Scientist: The target is an aryl-sulfate sulfotransferase from Labrys, with this sequence: MKSKVVKRSIVIAGHKTSVSLEDAFWETLKELAAKRDLTLSDVVAEIDATRAQGNLSSAIRLFVLENVRRG

The binder is a nanobody that starts as: QVQLQESGGGLVQAGGSLRLSCAASGTDIGFLGWGWYRQAPGKQREWVAGIAWDGNTKYADFVKGRFTISRDNAKNTVFLQMNSLKPEDTAVYYCNRLVGWGEVPKDPWGKGTQVTVSS

Folding the sequences together gives this model.
Amino acid sequence: MKSKVVKRSIVIAGHKTSVSLEDAFWETLKELAAKRDLTLSDVVAEIDATRAQGNLSSAIRLFVLENVRRG
Amino acid sequence: QVQLQESGGGLVQAGGSLRLSCAASGTDIGFLGWGWYRQAPGKQREWVAGIAWDGNTKYADFVKGRFTISRDNAKNTVFLQMNSLKPEDTAVYYCNRLVGWGEVPKDPWGKGTQVTVSS
Repeated sequence: MKSKVVKRSIVIAGHKTSVSLEDAFWETLKELAAKRDLTLSDVVAEIDATRAQGNLSSAIRLFVLENVRRG
Repeated sequence: QVQLQESGGGLVQAGGSLRLSCAASGTDIGFLGWGWYRQAPGKQREWVAGIAWDGNTKYADFVKGRFTISRDNAKNTVFLQMNSLKPEDTAVYYCNRLVGWGEVPKDPWGKGTQVTVSS
């Protein structure tokens, strides 16, 4: 499992935004979205729009953790 | 193919209660957030309540503690418990993805379930 944080750009609702995630979280997020026939942008957009967390990268890590723990 | 089926509407007297259900197939209801929306005759569709992926809930101001959104992942179902109903709650109620607190998603929409509250 790679531990290096990598900064990535993603487009959400026509806006460019930046997320900084370790490859393991990024790859897992992509897998979770693909299993459900959702685009990565759609999933991230909802996480961003409803998050209580102060930053998007942290919200994504928690989202990934919750989905891995559920199964 | 994702399919949603709203149910539980009906005719009820003011002060009464209804429990709406949104059964999902083709999707994991627990993965992302979901919301309830309503449209009264001659009005635009409006957000009623939402439950986010992490279980956090929020409600439109007009709810004033009368409604409760919940989710049962085992049944793949979202609910709206509606108490202390008023005639102004009369509308067709819809479920859909949550696209932000207070935001109304674009098409597509299901048929909805009619709620009619008589005085």

Where do they meet?

Colleague: On a mostly helical surface, where a hydrophobic patch is bordered by charged residues. Numbering runs sequentially along each chain, without an antibody scheme. In the binder's CDR1 loop, Phe31 lies against target Leu32, Arg36, Leu38, Val43, Phe63 and Asn67, while the binder's own Leu32 meets target Leu38, Val43, Glu46 and Phe63. Binder Asp28 forms a salt bridge with target Arg36, and the backbones of binder Gly30 and Gly33 hydrogen-bond to target Arg70 and Glu46, respectively. Trp53 in CDR2 covers target Leu62, Phe63 and Glu66, and Leu98 and Trp101 in CDR3 rest on target Thr50.

These structures, and every effect on binding, are computed predictions rather than measurements.

Scientist: Each step alters the best binder so far, the parent. What happens with Gly30→Thr and Trp53→Ile?

Colleague: The modelled interaction gets much weaker. No reliable pose emerges, so the new contacts are unknown. Isoleucine may be too small to replace the indole over target Leu62 and Phe63, but the threonine could also be responsible.

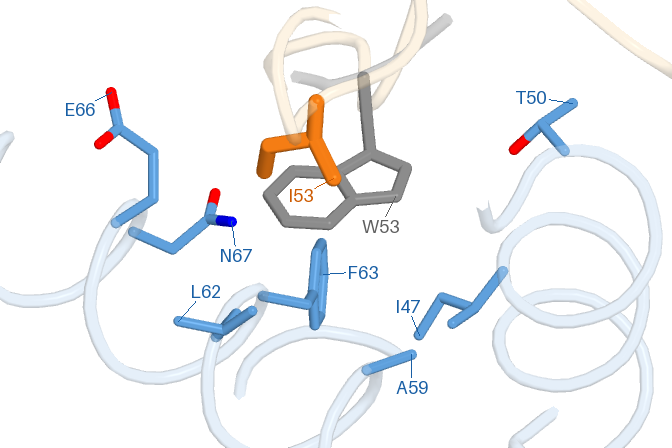
Trp53→Ile near target Leu62, Phe63 and Glu66, with the old side chain gray, the new one orange and target residues blue. These views use one predicted model apiece and draw its polar contacts as dashes; the text goes by what most predictions agree on, which may be fewer bonds.

Scientist: And Trp53→Leu with Gly100→Tyr?

Colleague: That is expected to reduce affinity greatly, again leaving the pose uncertain. Leucine lacks tryptophan's broad aromatic face, and tyrosine adds bulk where glycine only grazes target Ala49 and Thr50. Either might matter.

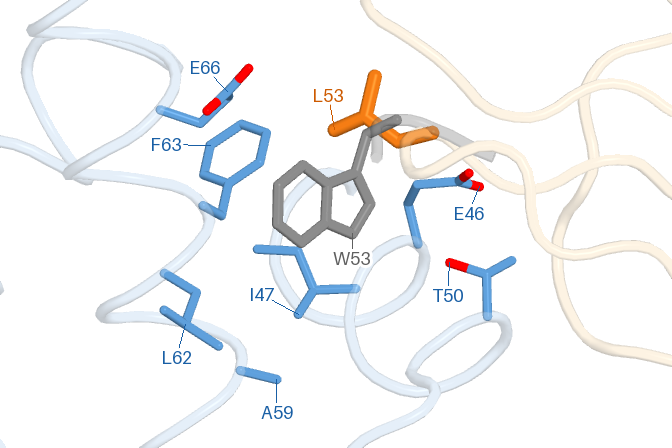
Trp53→Leu beside target Leu62, Phe63 and Glu66.

Scientist: What about Phe31→Tyr and Gly100→Thr?

Colleague: The pair is predicted to be strongly deleterious, and the binder cannot be placed with confidence. Binder Phe31 has largely hydrophobic surroundings, where burying a hydroxyl may be costly, though its effect can't be separated from the threonine's.

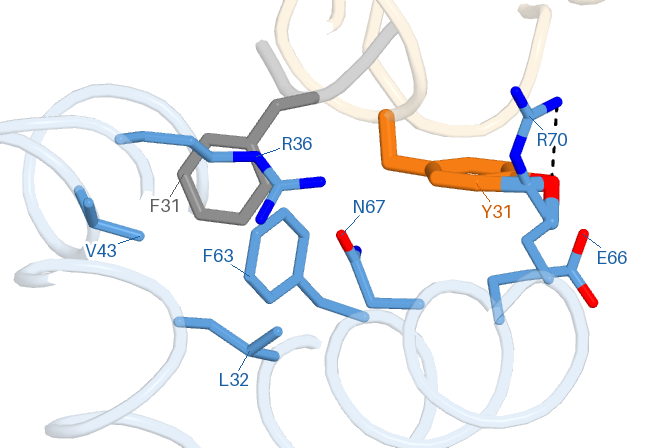
Phe31→Tyr among target Leu32, Arg36, Phe63 and Asn67.

Scientist: How do Asp54→His and Arg97→Phe fare?

Colleague: The modelled interaction gets weaker. Binder Asp54 only brushes target Gln53, whereas histidine hydrogen-bonds to the backbone of target Thr50, a residue binder Ala52 now meets too. Phenylalanine loses the arginine's light contact with target Leu38, Asp42 and Glu46. Removing a positive charge near those acids may outweigh the gains.

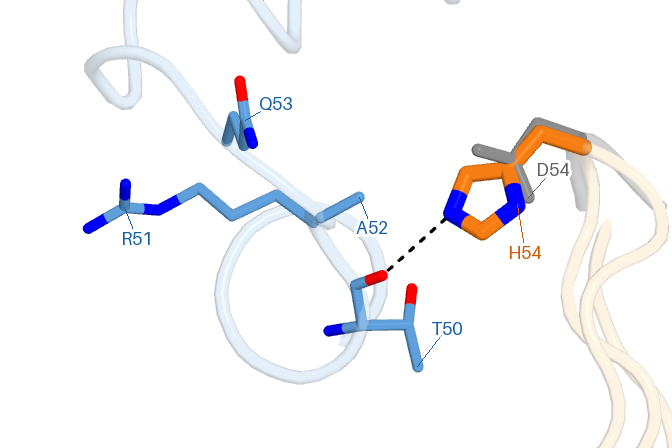
Asp54→His near target Thr50 and Gln53.

Scientist: What do Gly30→Met and Val99→Lys do?

Colleague: They are expected to enhance affinity, and this design becomes the parent. Methionine keeps the backbone hydrogen bond to target Arg70 and lays its flexible side chain against that arginine. Lysine, like valine, hardly reaches target Ala49, and binder Leu32 comes off target Leu38. The added packing is a plausible cause, although neither substitution is seen alone.

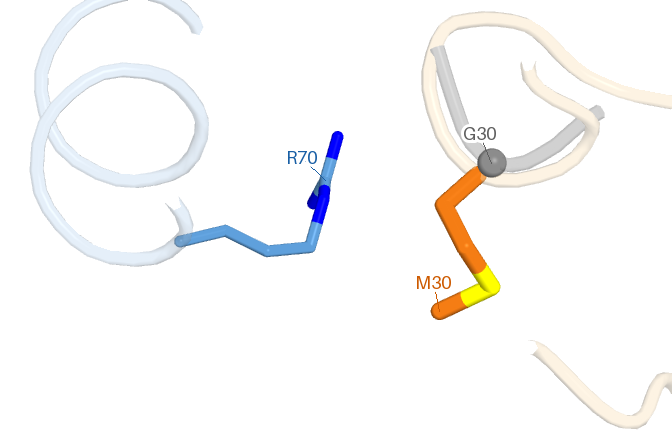
Gly30→Met beside target Arg70.

Scientist: From that parent, what about Asp28→Val and Leu32→Gln?

Colleague: Predicted affinity falls sharply. Valine cannot keep the salt bridges that the parent's Asp28 makes with target Arg36 and Arg70, and glutamine gives up leucine's packing against target Glu46 and Phe63. Binder Phe31 also loses its hold on target Leu32, Arg36 and Leu38, suggesting that its neighbours help seat it.

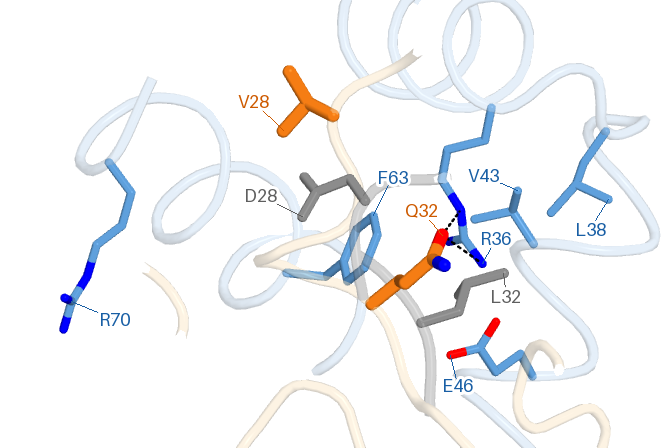
Leu32→Gln and Asp28→Val with target Arg36, Glu46, Phe63 and Arg70.

Scientist: And Met30→Leu with Trp101→Asn?

Colleague: This step is predicted to be highly deleterious, with no trustworthy pose to inspect. A small polar asparagine may fail to replace tryptophan against target Thr50, or branched leucine may suit target Arg70 less well than methionine.

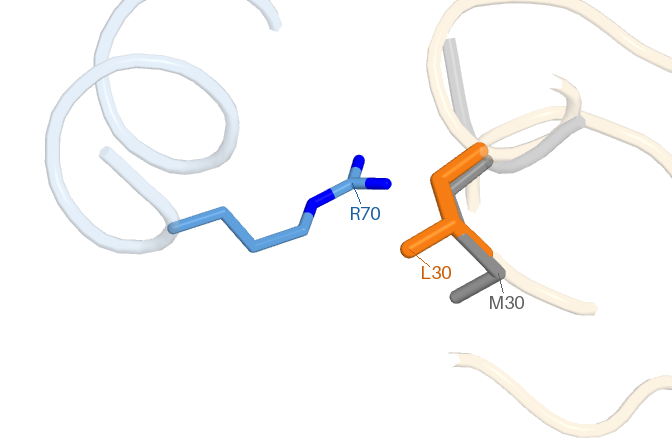
Met30→Leu next to target Arg70.

Scientist: What if those positions take Met30→Trp and Trp101→Phe?

Colleague: That is expected to reduce affinity. The new residues preserve the contacts with target Arg70 and Thr50, and binder Ala52 gains one with that threonine, so the contacts don't explain the decline.

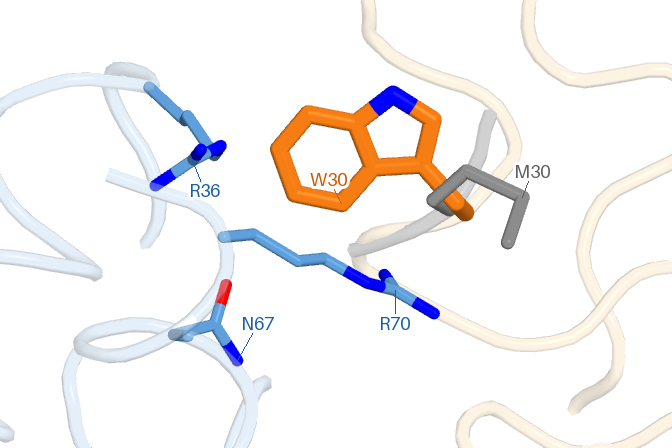
Met30→Trp near target Arg36, Asn67 and Arg70.

Scientist: How about Met30→Val and Leu32→Val?

Colleague: The modelled interaction becomes far weaker. Binder Val30 retains the hydrogen bond and packing with target Arg70, but Val32 only skims target Arg36 and Glu46 and no longer reaches target Phe63. As with glutamine, losing leucine's fit is a likely contributor.

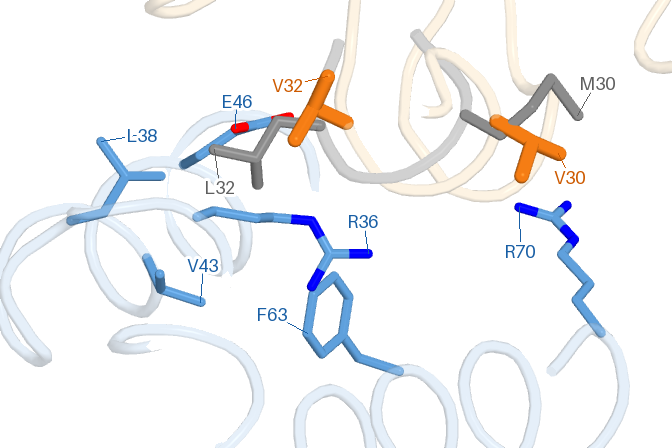
Leu32→Val and Met30→Val with target Glu46, Phe63 and Arg70.

Scientist: What follows from Asp28→Tyr and Arg97→Pro?

Colleague: A large drop in expected affinity. Tyrosine leans on target Arg36 but cannot form aspartate's salt bridges. Target Arg70 loses its packing with binder Met30 and sits near the like charge of binder Arg71. Proline makes no lasting target contact and might also distort the base of CDR3.

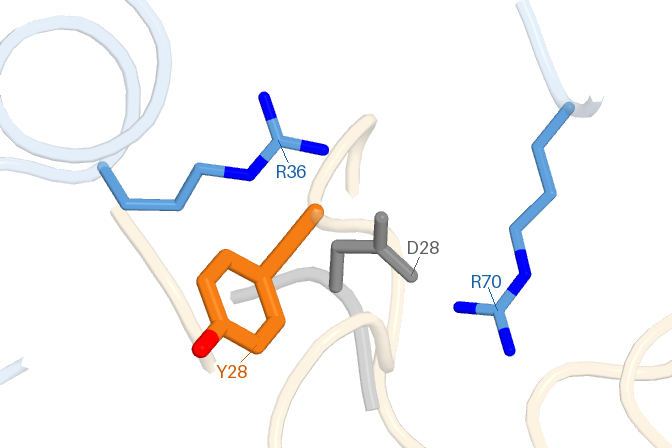
Asp28→Tyr beside target Arg36 and Arg70.

Scientist: And Phe31→Tyr paired with Lys99→Tyr?

Colleague: They are predicted to be strongly deleterious. Binder Tyr31 meets target Arg36, Asn67 and Arg70 but leaves the hydrophobic target Leu32, Leu38 and Phe63, as though its hydroxyl were unwelcome there. Binder Tyr99 remains peripheral. Binder Arg97 gains a salt bridge to target Glu46, but binder Asp28 loses its bridge to target Arg36.

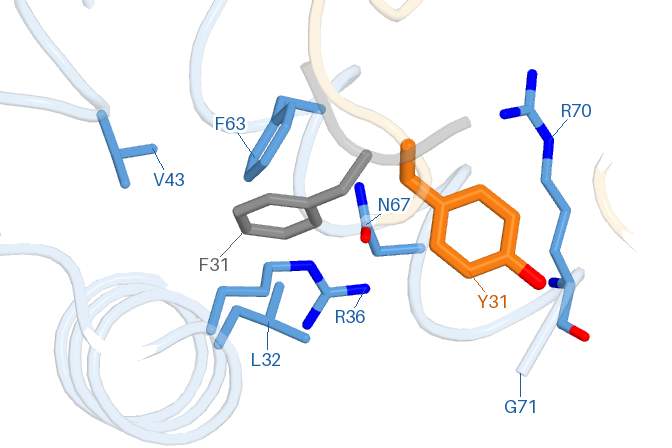
Phe31→Tyr among target Leu32, Arg36, Phe63, Asn67 and Arg70.

Scientist: What about Lys99→Ile and Glu103→Lys?

Colleague: The step is predicted to be neutral, so the parent stays. Either side chain at binder position 99 just grazes target Ala49, and neither at 103 holds a target contact. Binder Leu32 picks up target Val43 and binder Trp53 picks up target Ile47, without evident benefit.

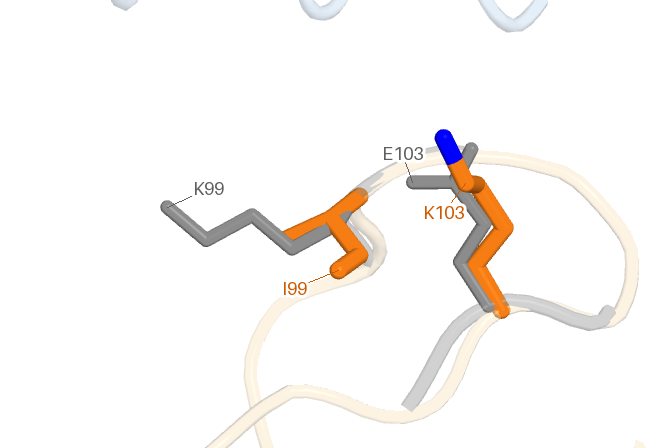
Lys99→Ile and Glu103→Lys, with no target residue close enough to draw.

Scientist: How do Met30→Tyr and Gly100→Leu compare?

Colleague: The modelled interaction gets weaker. Tyrosine keeps the contacts with target Arg70, and leucine settles against target Ala49. Binder Arg97 pairs with target Glu46, while binder Trp53 trades target Glu66 for Ile47. Nothing there clearly accounts for the loss.

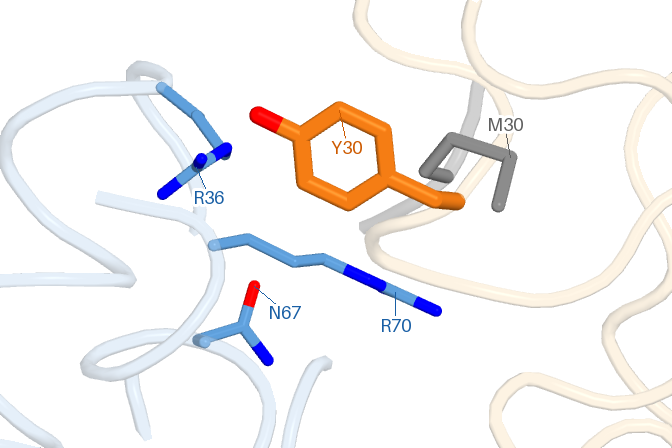
Met30→Tyr near target Arg36, Asn67 and Arg70.

Scientist: And Trp34→His with Glu103→Lys?

Colleague: This pair is predicted to be beneficial, and both carry forward. Neither position steadily contacts the target before or after, so the effect is probably indirect. Target Glu46 loses its hydrogen bond to binder Gly33 but gains a salt bridge with binder Arg97 and packing from binder Lys99. Binder Trp53 also reaches target Ile47. The smaller histidine may let the loops settle differently, though it isn't isolated from the charge reversal.

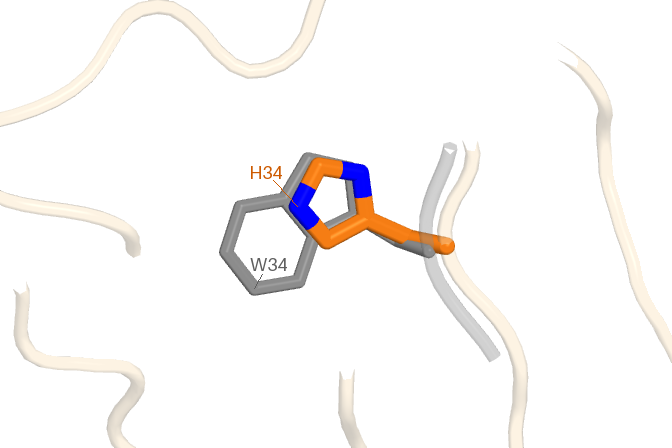
Trp34→His, with no target residue near enough to show.

Scientist: On that parent, what do Gly100→Val and Val104→Ile do?

Colleague: The modelled interaction gets stronger, giving a new parent. Binder Val100 still only brushes target Ala49 and Thr50, and Ile104 has no stable target contact. Elsewhere, binder Gly33 regains its hydrogen bond to target Glu46, and binder Asp54 forms one with target Gln53. Binder Trp53 lets go of target Ile47 and Glu66, and binder Leu98 of target Thr50. Perhaps a less flexible CDR3 favors the hydrogen-bonded arrangement.

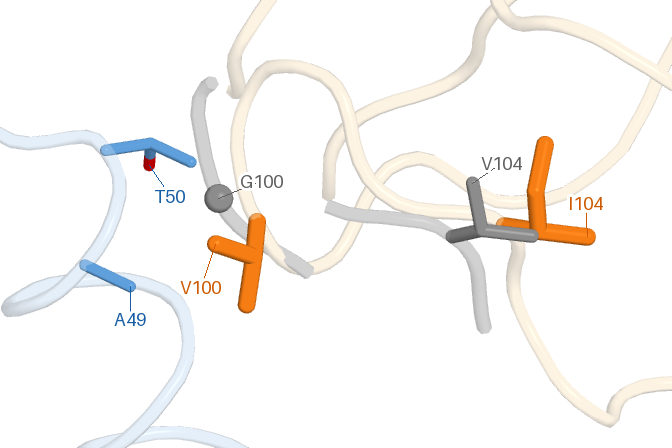
Gly100→Val and Val104→Ile with target Ala49 and Thr50.

Scientist: What about Asn56→Glu and Lys99→Val?

Colleague: They are expected to reduce affinity substantially. Both positions keep their faint contacts, 56 with target Ala52 and 99 with target Glu46, Ala49 and Thr50. Binder Asp54 loses its bond to target Gln53, although binder Phe31 and Leu98 gain packing. A more negative binder may suit the region around target Glu46 poorly, but the contacts explain little of so large a drop.

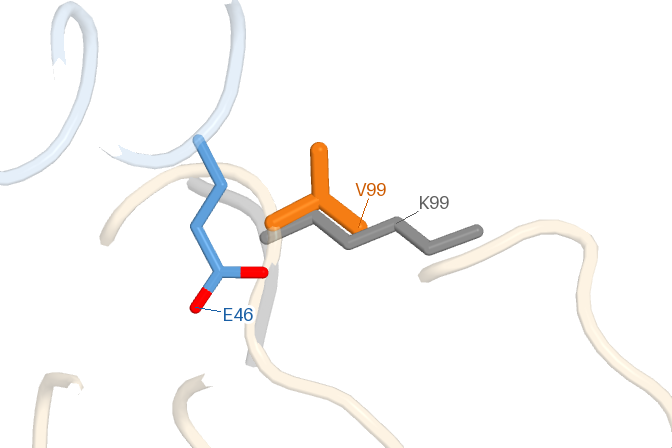
Lys99→Val beside target Glu46.

Scientist: And Phe31→Tyr together with Arg97→Tyr?

Colleague: The modelled interaction gets much weaker, and the pose shifts. Of phenylalanine's partners, binder Tyr31 keeps only target Asn67. Binder Tyr97 lies against target Arg36, with the salt bridge to target Glu46 gone, and the hydrogen bonds from binder Met30 and Asp54 disappear. Either substitution could be unseating the binder.

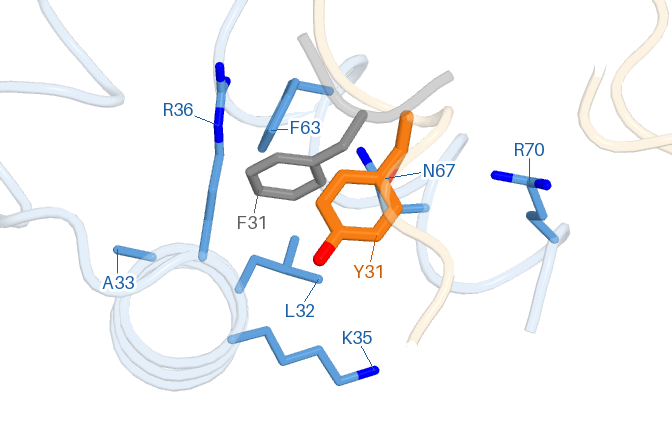
Phe31→Tyr near target Leu32, Arg36, Phe63 and Asn67.

Scientist: How do Asp28→Gly and Phe31→Leu fare?

Colleague: They are predicted to be severely deleterious. Glycine removes the salt bridge to target Arg70. Leucine leaves the hydrophobic patch to rest on that arginine and make a backbone hydrogen bond to target Asn67, while binder Met30 loses its grip on the arginine. Hydrophobicity alone may not be enough at binder position 31.

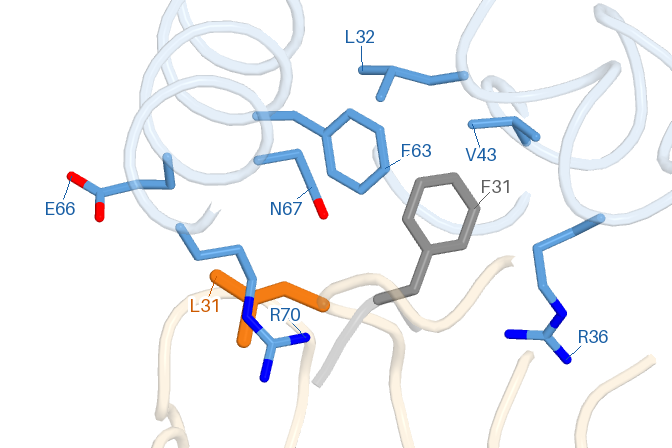
Phe31→Leu among target Phe63, Asn67 and Arg70.

Scientist: What about Asp28→Gln and Phe31→Trp?

Colleague: Expected affinity falls steeply. Neutral glutamine makes no persistent contact, and target Arg70 ends up near the like-charged binder Arg71. Tryptophan retains packing only with target Arg36, which suggests it is too large for phenylalanine's place. New contacts from binder Val100 and Trp101 apparently don't compensate.

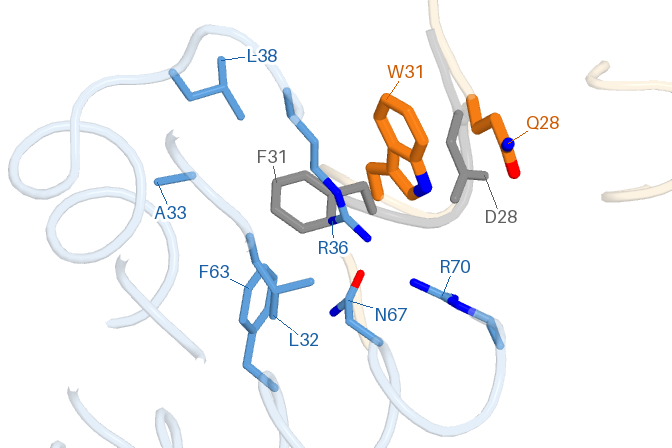
Phe31→Trp and Asp28→Gln with target Arg36, Phe63 and Arg70.

Scientist: Which design comes out best overall?

Colleague: The one carrying Gly30→Met, Trp34→His, Val99→Lys, Gly100→Val, Glu103→Lys and Val104→Ile. Its interface is confidently predicted, and its modelled interaction is far stronger than the starting design's. Its sequence is: QVQLQESGGGLVQAGGSLRLSCAASGTDIMFLGHGWYRQAPGKQREWVAGIAWDGNTKYADFVKGRFTISRDNAKNTVFLQMNSLKPEDTAVYYCNRLKVWGKIPKDPWGKGTQVTVSS

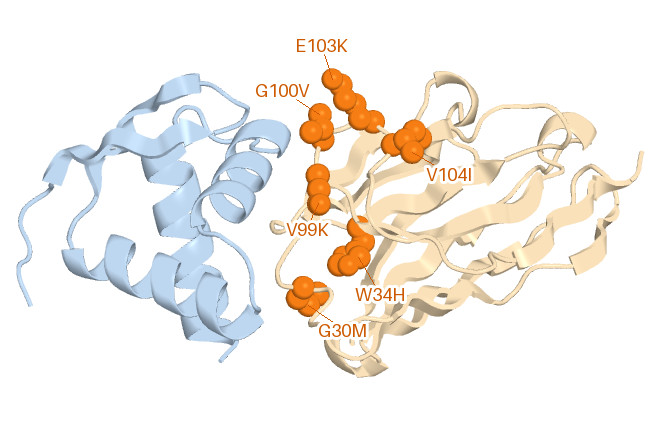
The final complex, with the target pale blue, the binder pale orange and side chains that differ from the start as orange spheres.

Scientist: So what does this target want from a binder?

Colleague: The predictions favor a closely fitted hydrophobic centre on target Phe63, built from binder Phe31, Leu32 and Trp53, with binder Trp101 on target Thr50. Around it they favor complementary charges: binder Asp28 for target Arg70, and binder Arg97 for target Glu46. Those same target residues take backbone hydrogen bonds from binder Met30 and Gly33, with the unbranched methionine adding packing, while binder Asp54 bonds to target Gln53.

Since substitutions come in pairs, individual preferences remain inferences. Still, the predictions argue against resizing binder Phe31 or giving it a hydroxyl, making binder Leu32 shorter or polar, shrinking either contacting tryptophan, and removing the charge at binder position 28 or 97. They favor keeping that centre intact and seeking gains at its rim and in the loop residues that support it.